# Nanobody variants against a Rieske domain protein

The nanobody covers a patch of strands and loops, with mixed charged and hydrophobic side chains, on a Rieske domain-containing protein from Pseudoxanthomonas. Nothing here is measured: structures and outcomes alike come from computational prediction.

Target sequence, possibly a single domain: MALVLSTLTACADKALEPDYAREAVQPVVVQAAADGEARIRFASPPESLYYAAGVSYRARRDELQVVIDRCPIRGDCITMAKGTRLGDGRTTEVRVPLDGRRLIVIHADGVESLVP

Starting nanobody: EVQLVESGGGLVQPGRSLTLSCAASGFTSSDYAMGWYRQAPGKQRELVAAILNRATLYADSVKGRFTISRDNAKNSIYLQMNSLRPEDTALYYCALKIGTGVISFSSSFDYWGQGTQVTVSS

Computed backbone of the complex, before any changes:
């Protein structure tokens, strides 16, 4: 009976809402990691009131669809996988559960397929 | 040789629907993207919708009204056009890019169909 609470599942789901243009976050690269995970790295554009906070994603059969979440510096920020700024100060890294799927990044003005 | 064959254009009244089809043949790669462009008289050709695997991209002017879909078994794409408006009147082109991992509004495609005319008029 505990697994029938569909409202918790609905509250956990986030619609993918692409915001950044593809060129704003280039280069976007992916590297395979242990246990079916992948590391996605992307450039964090310089902004005054917003930042690239992480990624949100959903599985669609043989692909994982990913959006880079743009959040305000102040206020609420919802992202499924929080990013970590790397030592160069410009690159953000996120981990996602790829599980052998193809990776698709969805941007406001385009989509791209990435191979580790 | 690569061939793209479009069909489904016509004259319709505003608010009605049309489905465009495009069958692609003459290539063996499983990594390809397809899309629909349109060109109205006196205007530049513009991307309407594109599909890469299961991910789709739409021009803002058609979001919520047009749906692109793909039948991998037939190497075909479709454009369901609902709630048609006079400003949707254009020659609609099917386009194909082989060996691509990226589709954007600035993408160039490698192969083009002859186009199918859609006219929305009272």
């Amino acid at each position: 009976m505990a697994l029938v609470l569909s409202t918790l599942t609905a509250c956990a789901d986030k619609a993918l809402e692409p915001d950044y243009a593809r060129e704003a976050v280039q280069p976007v690269v992916v590297q395979a990691a242990a246990d079916g995970e992948a590391r996605i790295r992307f450039a964090s554009p310089p902004e005054s009131l917003y930042y690239a906070a992480g990624v949100s994603y959903r599985a669609r059969r043989d692909e994982l669809q990913v959006v880079i979440d743009r959040c305000p510096i102040r206020g609420d920020c919802i992202t499924m996988a929080k990013g970590t700024r790397l030592g160069d100060g410009r690159t953000t890294e996120v981990r996602v559960p790829l599980d052998g799927r193809r990776l698709i990044v969805i941007h406001a003005d385009g989509v791209e397929s990435l191979v580790p | 040789e690569v061939q793209l064959v479009e069909s489904g254009g016509g004259l319709v009244q505003p608010g009605r629907s049309l489905t465009l089809s495009c069958a692609a043949s003459g290539f063996t790669s499983s990594d390809y993207a397809m899309g629909w462009y349109r060109q109205a008289p006196g205007k530049q050709r513009e991307l309407v919708a594109a599909i890469l695997n299961r991910a789709t991209l739409y021009a803002d002017s058609v979001k919520g009204r047009f749906t692109i879909s793909r039948d991998n078994a037939k190497n075909s794409i479709y454009l369901q056009m609902n709630s048609l408006r006079p400003e949707d009147t254009a020659l609609y082109y099917c386009a194909l890019k082989i060996g691509t991992g990226v589709i954007s509004f600035s993408s160039s495609f490698d192969y083009w169909g002859q186009g199918t005319q859609v006219t929305v008029s009272s």

Numbering is sequential along each chain and follows no antibody scheme. Residues belong to the nanobody unless marked as the target's.

## Lysine in place of Ile103

Problem: Ile103, in CDR3, rests against target Val111, and their backbones share a hydrogen bond. How does lysine fare here?

Solution: Computed binding drops steeply, and no reliable pose emerges. A long, charged side chain probably suits this hydrophobic neighbor poorly.

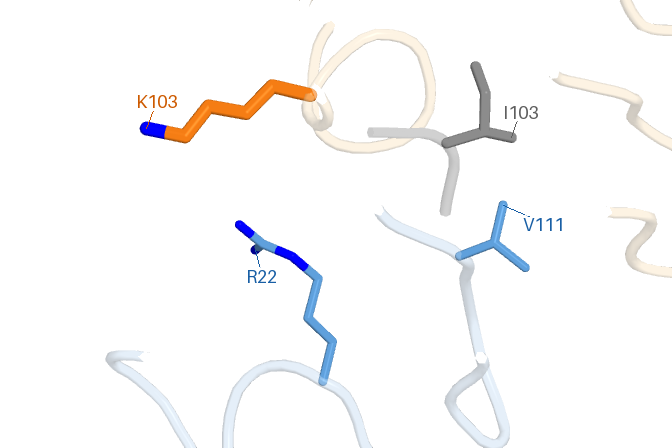
Lysine (orange) in place of Ile103 (gray), overlaid on the earlier pose, with target Arg22 and Val111 (blue). Only one of the repeated predictions is pictured each time, with dashes for its possible hydrogen bonds; only those that persist from model to model count as bonds in the text.

## Valine in place of Ile103

Problem: What happens with valine at the same position, beside target Val111?

Solution: The modelled interaction gets stronger, and Val103 is carried forward. It keeps the backbone bond without the packing, while Arg54 gains contact with target Arg60. Valine's compact, beta-branched shape may suit strand pairing.

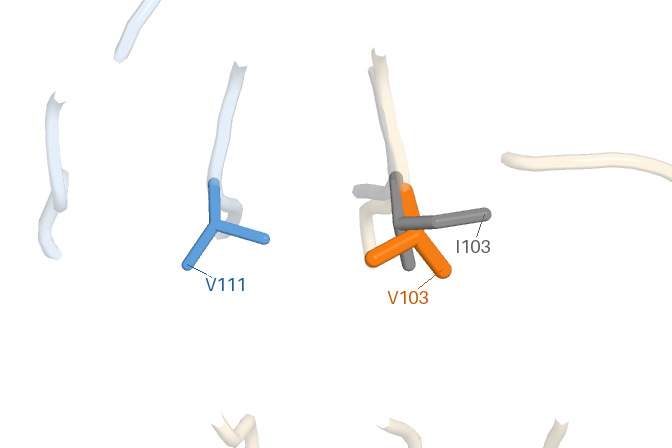
Valine in place of Ile103, with target Val111.

## Phenylalanine in place of Ser29, serine in place of Arg54

Problem: Ser29, in CDR1, has no stable contact. Arg54, in CDR2, touches target Arg60, Arg61 and Glu63 and forms a salt bridge with target Asp62. What do these substitutions do?

Solution: Computed binding is about level, and neither is kept. Phe29 finds no partner, Ser54 hydrogen-bonds to target Glu63 and Gln65, and Ala55 leaves target Val111. New bonds and less repulsion from target Arg61 may offset the lost bridge.

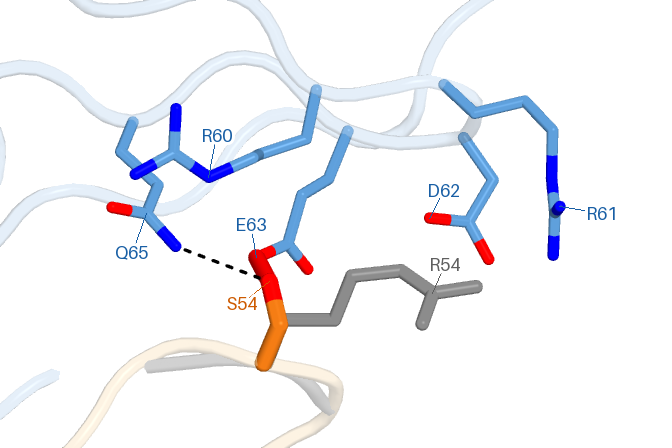
Serine in place of Arg54, with target Arg60, Arg61, Asp62, Glu63 and Gln65.

## Threonine in place of Val102

Problem: Val102, in CDR3, lies against target Arg22 and Glu112. How does similarly shaped threonine compare?

Solution: The calculation disfavors it. Only the contact with target Glu112 remains, suggesting that a methyl group suits the arginine's hydrocarbon stem better than a hydroxyl does.

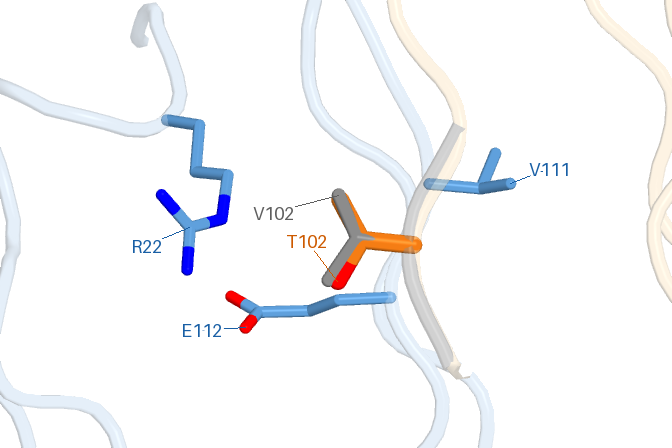
Threonine in place of Val102, with target Arg22, Val111 and Glu112.

## Isoleucine in place of Asp31, leucine in place of Val103

Problem: Asp31, in CDR1, forms a salt bridge with target Arg102, while Val103 pairs with the backbone of target Val111. What follows when both change?

Solution: The modelled interaction gets much weaker, with no dependable pose. Losing polarity at 31 or beta-branching at 103 could be responsible.

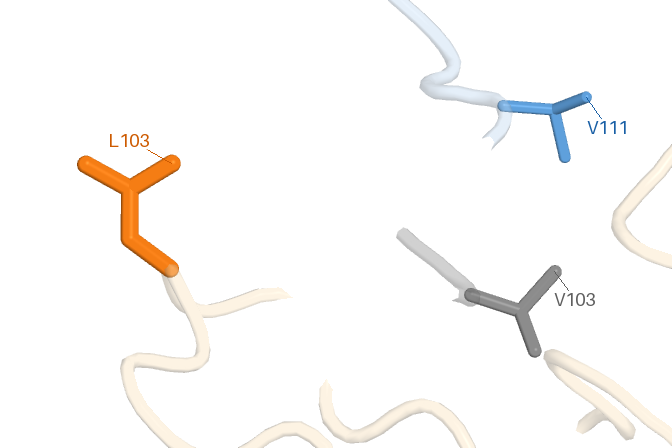
Leucine in place of Val103, overlaid on the earlier pose, with target Val111.

## Arginine in place of Ser30, asparagine in place of Phe105

Problem: Ser30, in CDR1, lacks a steady partner. Phe105, in CDR3, leans on target Asp109 and bonds to its backbone. How does this candidate fare?

Solution: Computed binding goes far down. Arg30 only grazes target Arg102, Asn105 hardly reaches target Asp109, and Ala55 loses target Val111. Removing the ring may loosen CDR3, though neither substitution is tested alone.

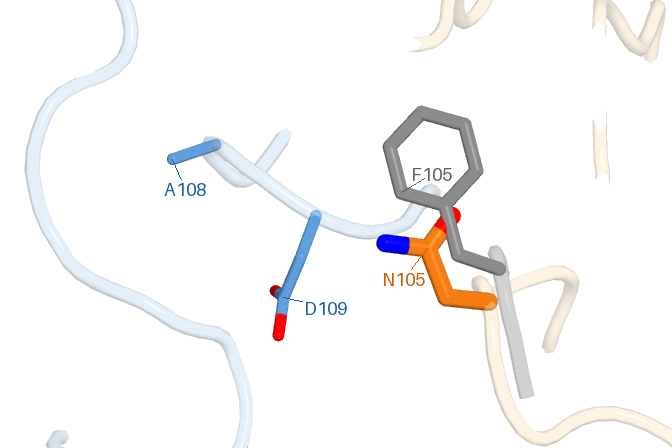
Asparagine in place of Phe105, with target Ala108 and Asp109.

## Leucine in place of Gly101

Problem: Gly101, in CDR3, shares a backbone hydrogen bond with target Ser113. What does adding a side chain do?

Solution: The modelled interaction is essentially unchanged, so glycine stays. Leucine keeps the bond and adds packing against that serine, suggesting that the backbone matters most here.

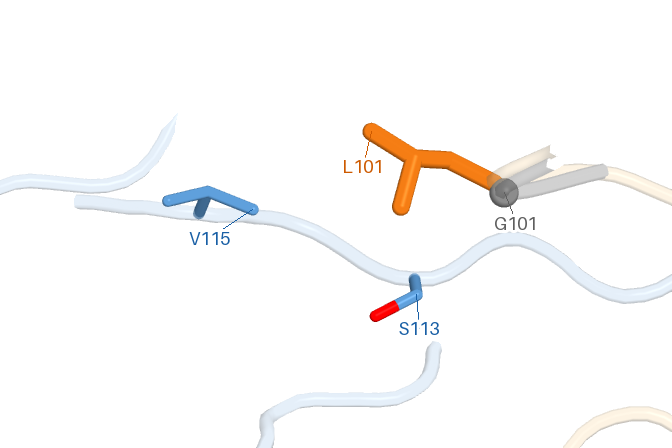
Leucine in place of Gly101, with target Ser113 and Val115.

## Isoleucine in place of Val102, valine in place of Ser104

Problem: Val102 contacts target Arg22 and Glu112, while Ser104 brushes target Asp109 and Gly110. What comes of making CDR3 more hydrophobic?

Solution: This candidate is heavily disfavored by the calculation and cannot be placed reliably. Extra bulk at either position might disturb the backbone pairing.

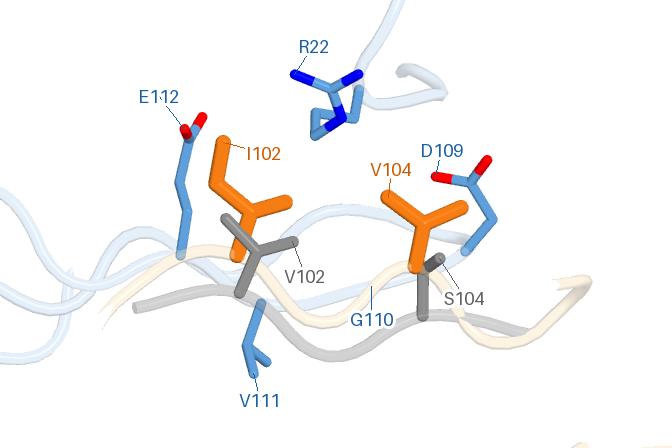
Isoleucine in place of Val102 and valine in place of Ser104, with target Arg22 and Asp109 through Glu112.

## Asparagine in place of Asp31, glycine in place of Asn53

Problem: Both residues engage target Arg102, Asp31 by a salt bridge and CDR2's Asn53 by packing and a hydrogen bond. Which way does computed binding move?

Solution: It goes up, and both substitutions join Val103 in the best design so far. Asn31 hydrogen-bonds to target Arg102, while Gly53 only skims target Glu63, Arg102 and Ile104. Glycine may let CDR2 settle more comfortably, but the two effects cannot be separated.

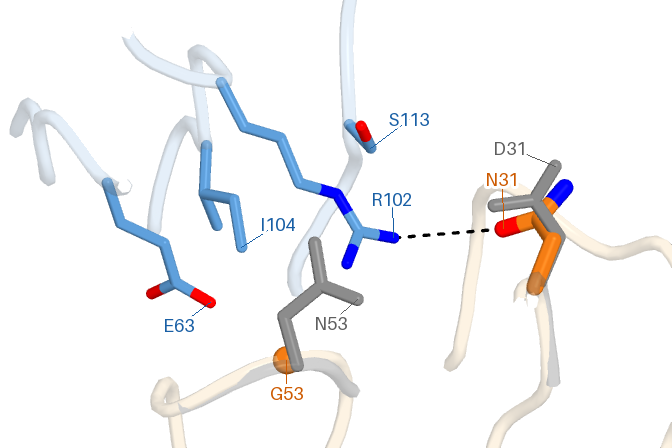
Asparagine in place of Asp31 and glycine in place of Asn53, with target Glu63, Arg102, Ile104 and Ser113.

## Lysine in place of Ser104

Problem: Ser104 lightly touches target Asp109 and Gly110. What does a positive charge do here?

Solution: The modelled interaction weakens greatly. Lys104 sits near target Arg22, probably causing repulsion, and Leu57 loses contact with target Asp109.

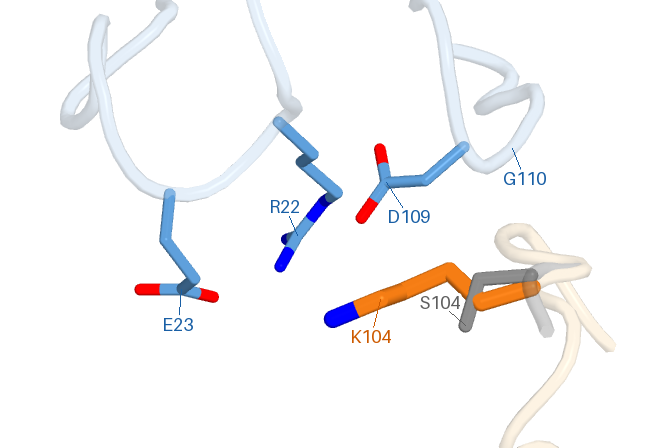
Lysine in place of Ser104, with target Arg22, Glu23, Asp109 and Gly110.

## Valine in place of Ser104, aspartate in place of Phe105

Problem: Ser104 grazes target Asp109, which Phe105 holds through packing and a backbone bond. How does this pair compare?

Solution: Computed binding falls sharply. Asp105 has no lasting contact, Val104 touches only lightly, Arg54 loses its salt bridge, and Ala55 leaves target Ile104 and Val111. Gains at Gly101 and Val103 do not compensate. Target Asp109 may repel the aspartate, though Val104 could also contribute.

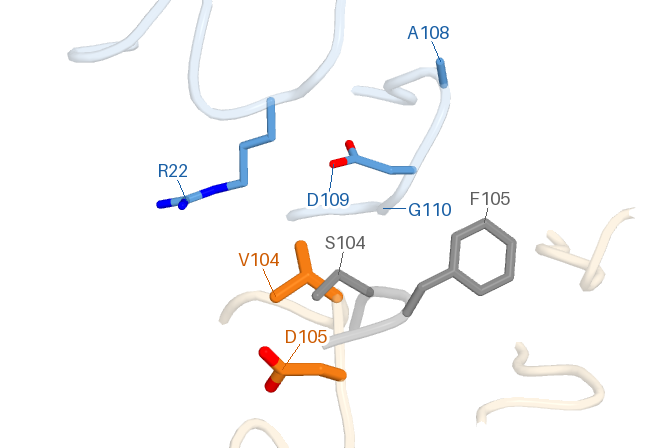
Valine in place of Ser104 and aspartate in place of Phe105, with target Arg22 and Ala108 through Gly110.

## Valine in place of Leu52, phenylalanine in place of Arg54

Problem: In CDR2, Leu52 meets target Val111 and Glu112, while Arg54 lies along target Arg60 through Glu63. What happens when both change?

Solution: The calculation strongly disfavors the pair. Val52 loses target Glu112, Phe54 cannot bridge to target Asp62, and Phe105 loses its backbone bond. Since the Ser54 candidate tolerates losing the bridge, shortened reach at 52 or aromatic bulk at 54 seems a likelier cause.

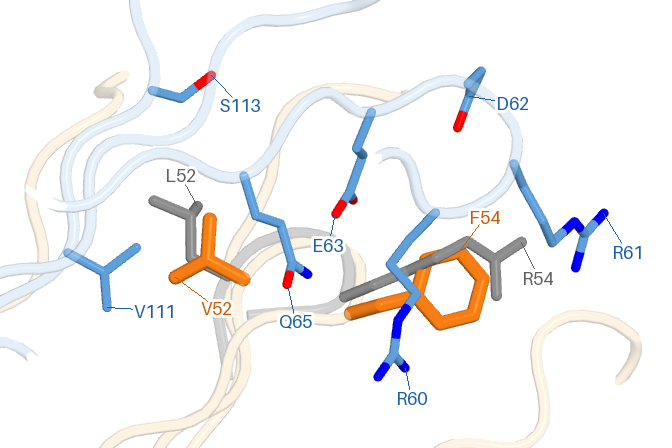
Valine in place of Leu52 and phenylalanine in place of Arg54, with target Arg60 through Glu63 and Val111.

## Glutamate in place of Asn31, asparagine in place of Ala55

Problem: Asn31 bonds to target Arg102, and CDR2's Ala55 nestles among target Ile104, Ile106 and Val111. How do larger, polar residues fare?

Solution: Computed binding plunges. The nanobody adopts a different pose, with Glu31 against target Tyr57 and Met80, and Asn55 at target Ile78 and Thr79. Asparagine may fit the original hydrophobic patch poorly, although its effect is not isolated.

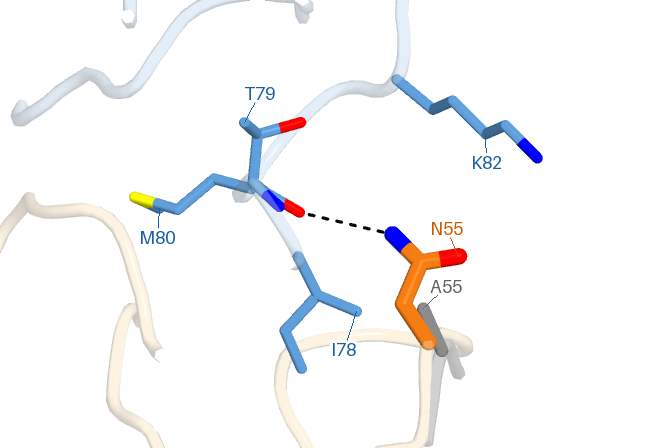
Asparagine in place of Ala55, with the earlier binder overlaid on the new pose beside target Ile78, Thr79, Met80 and Lys82.

## Glutamate in place of Gly53

Problem: Gly53 makes only glancing contact with target Glu63, Arg102 and Ile104. What does an acidic side chain do?

Solution: The modelled interaction gets weaker. Glu53 forms a salt bridge with target Arg102 but approaches target Glu63, and Ala55 loses target Ile104 and Ile106. Repulsion and crowding probably outweigh the bridge.

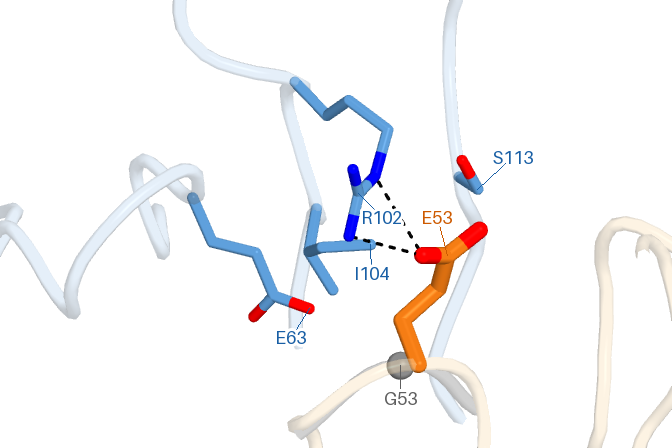
Glutamate in place of Gly53, with target Glu63, Arg102, Ile104 and Ser113.

## Tyrosine in place of Leu57

Problem: Leu57, in CDR2, rests on target Asp109 and Gly110. How does an aromatic ring compare?

Solution: Tyrosine is severely disfavored by the calculation. The ring may be too bulky, but there is no trustworthy pose to confirm this.

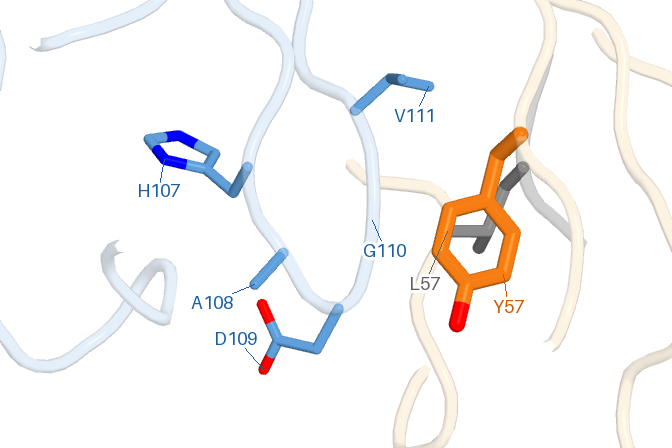
Tyrosine in place of Leu57, with target His107 through Val111.

## Tyrosine in place of Phe105

Problem: Phe105 lies against target Asp109 and bonds to its backbone. What does an added hydroxyl do?

Solution: Computed binding goes down. Tyr105 retains both interactions, so the contacts leave the decline unexplained.

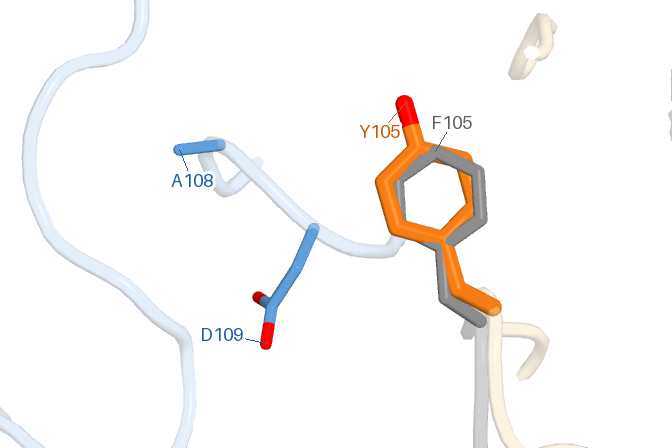
Tyrosine in place of Phe105, with target Ala108 and Asp109.

## What the predictions favor

The best design overall carries Asn31, Gly53 and Val103. Its computed binding is far stronger than the starting nanobody's, and its interface is predicted with moderate confidence.

Final sequence: EVQLVESGGGLVQPGRSLTLSCAASGFTSSNYAMGWYRQAPGKQRELVAAILGRATLYADSVKGRFTISRDNAKNSIYLQMNSLRPEDTALYYCALKIGTGVVSFSSSFDYWGQGTQVTVSS

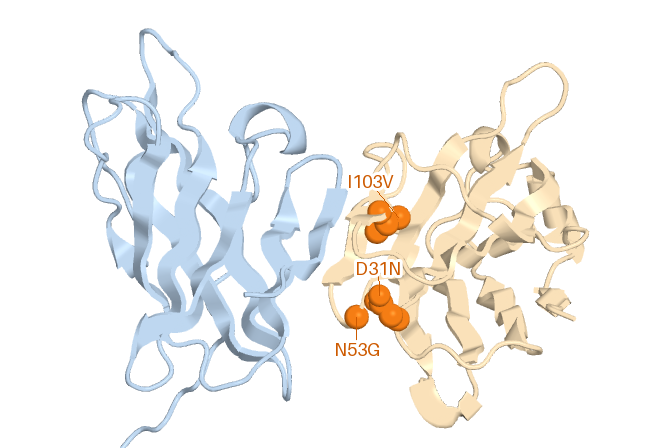
The final complex, with the target pale blue, the nanobody pale orange and side chains that differ from the start as orange spheres.

The predictions favor a CDR3 whose backbone at 101, 103 and 105 pairs with target Ser113, Val111 and Asp109. They prefer valine at 102 and 103, small serine at 104 and phenylalanine at 105, while 101 accepts glycine or leucine.

In CDR2, they favor keeping Leu52, Ala55 and Leu57 as a nonpolar face around target Ile104, Ile106 and Asp109 through Glu112. Glycine at 53 does well together with neutral, polar asparagine at 31, and position 54 appears to accept arginine or serine.

They argue against lysine at 103 or 104, threonine at 102, glutamate at 53, and tyrosine at 57 or 105. Because opposite charges lie close together on this surface, any added charge needs checking against all its neighbors.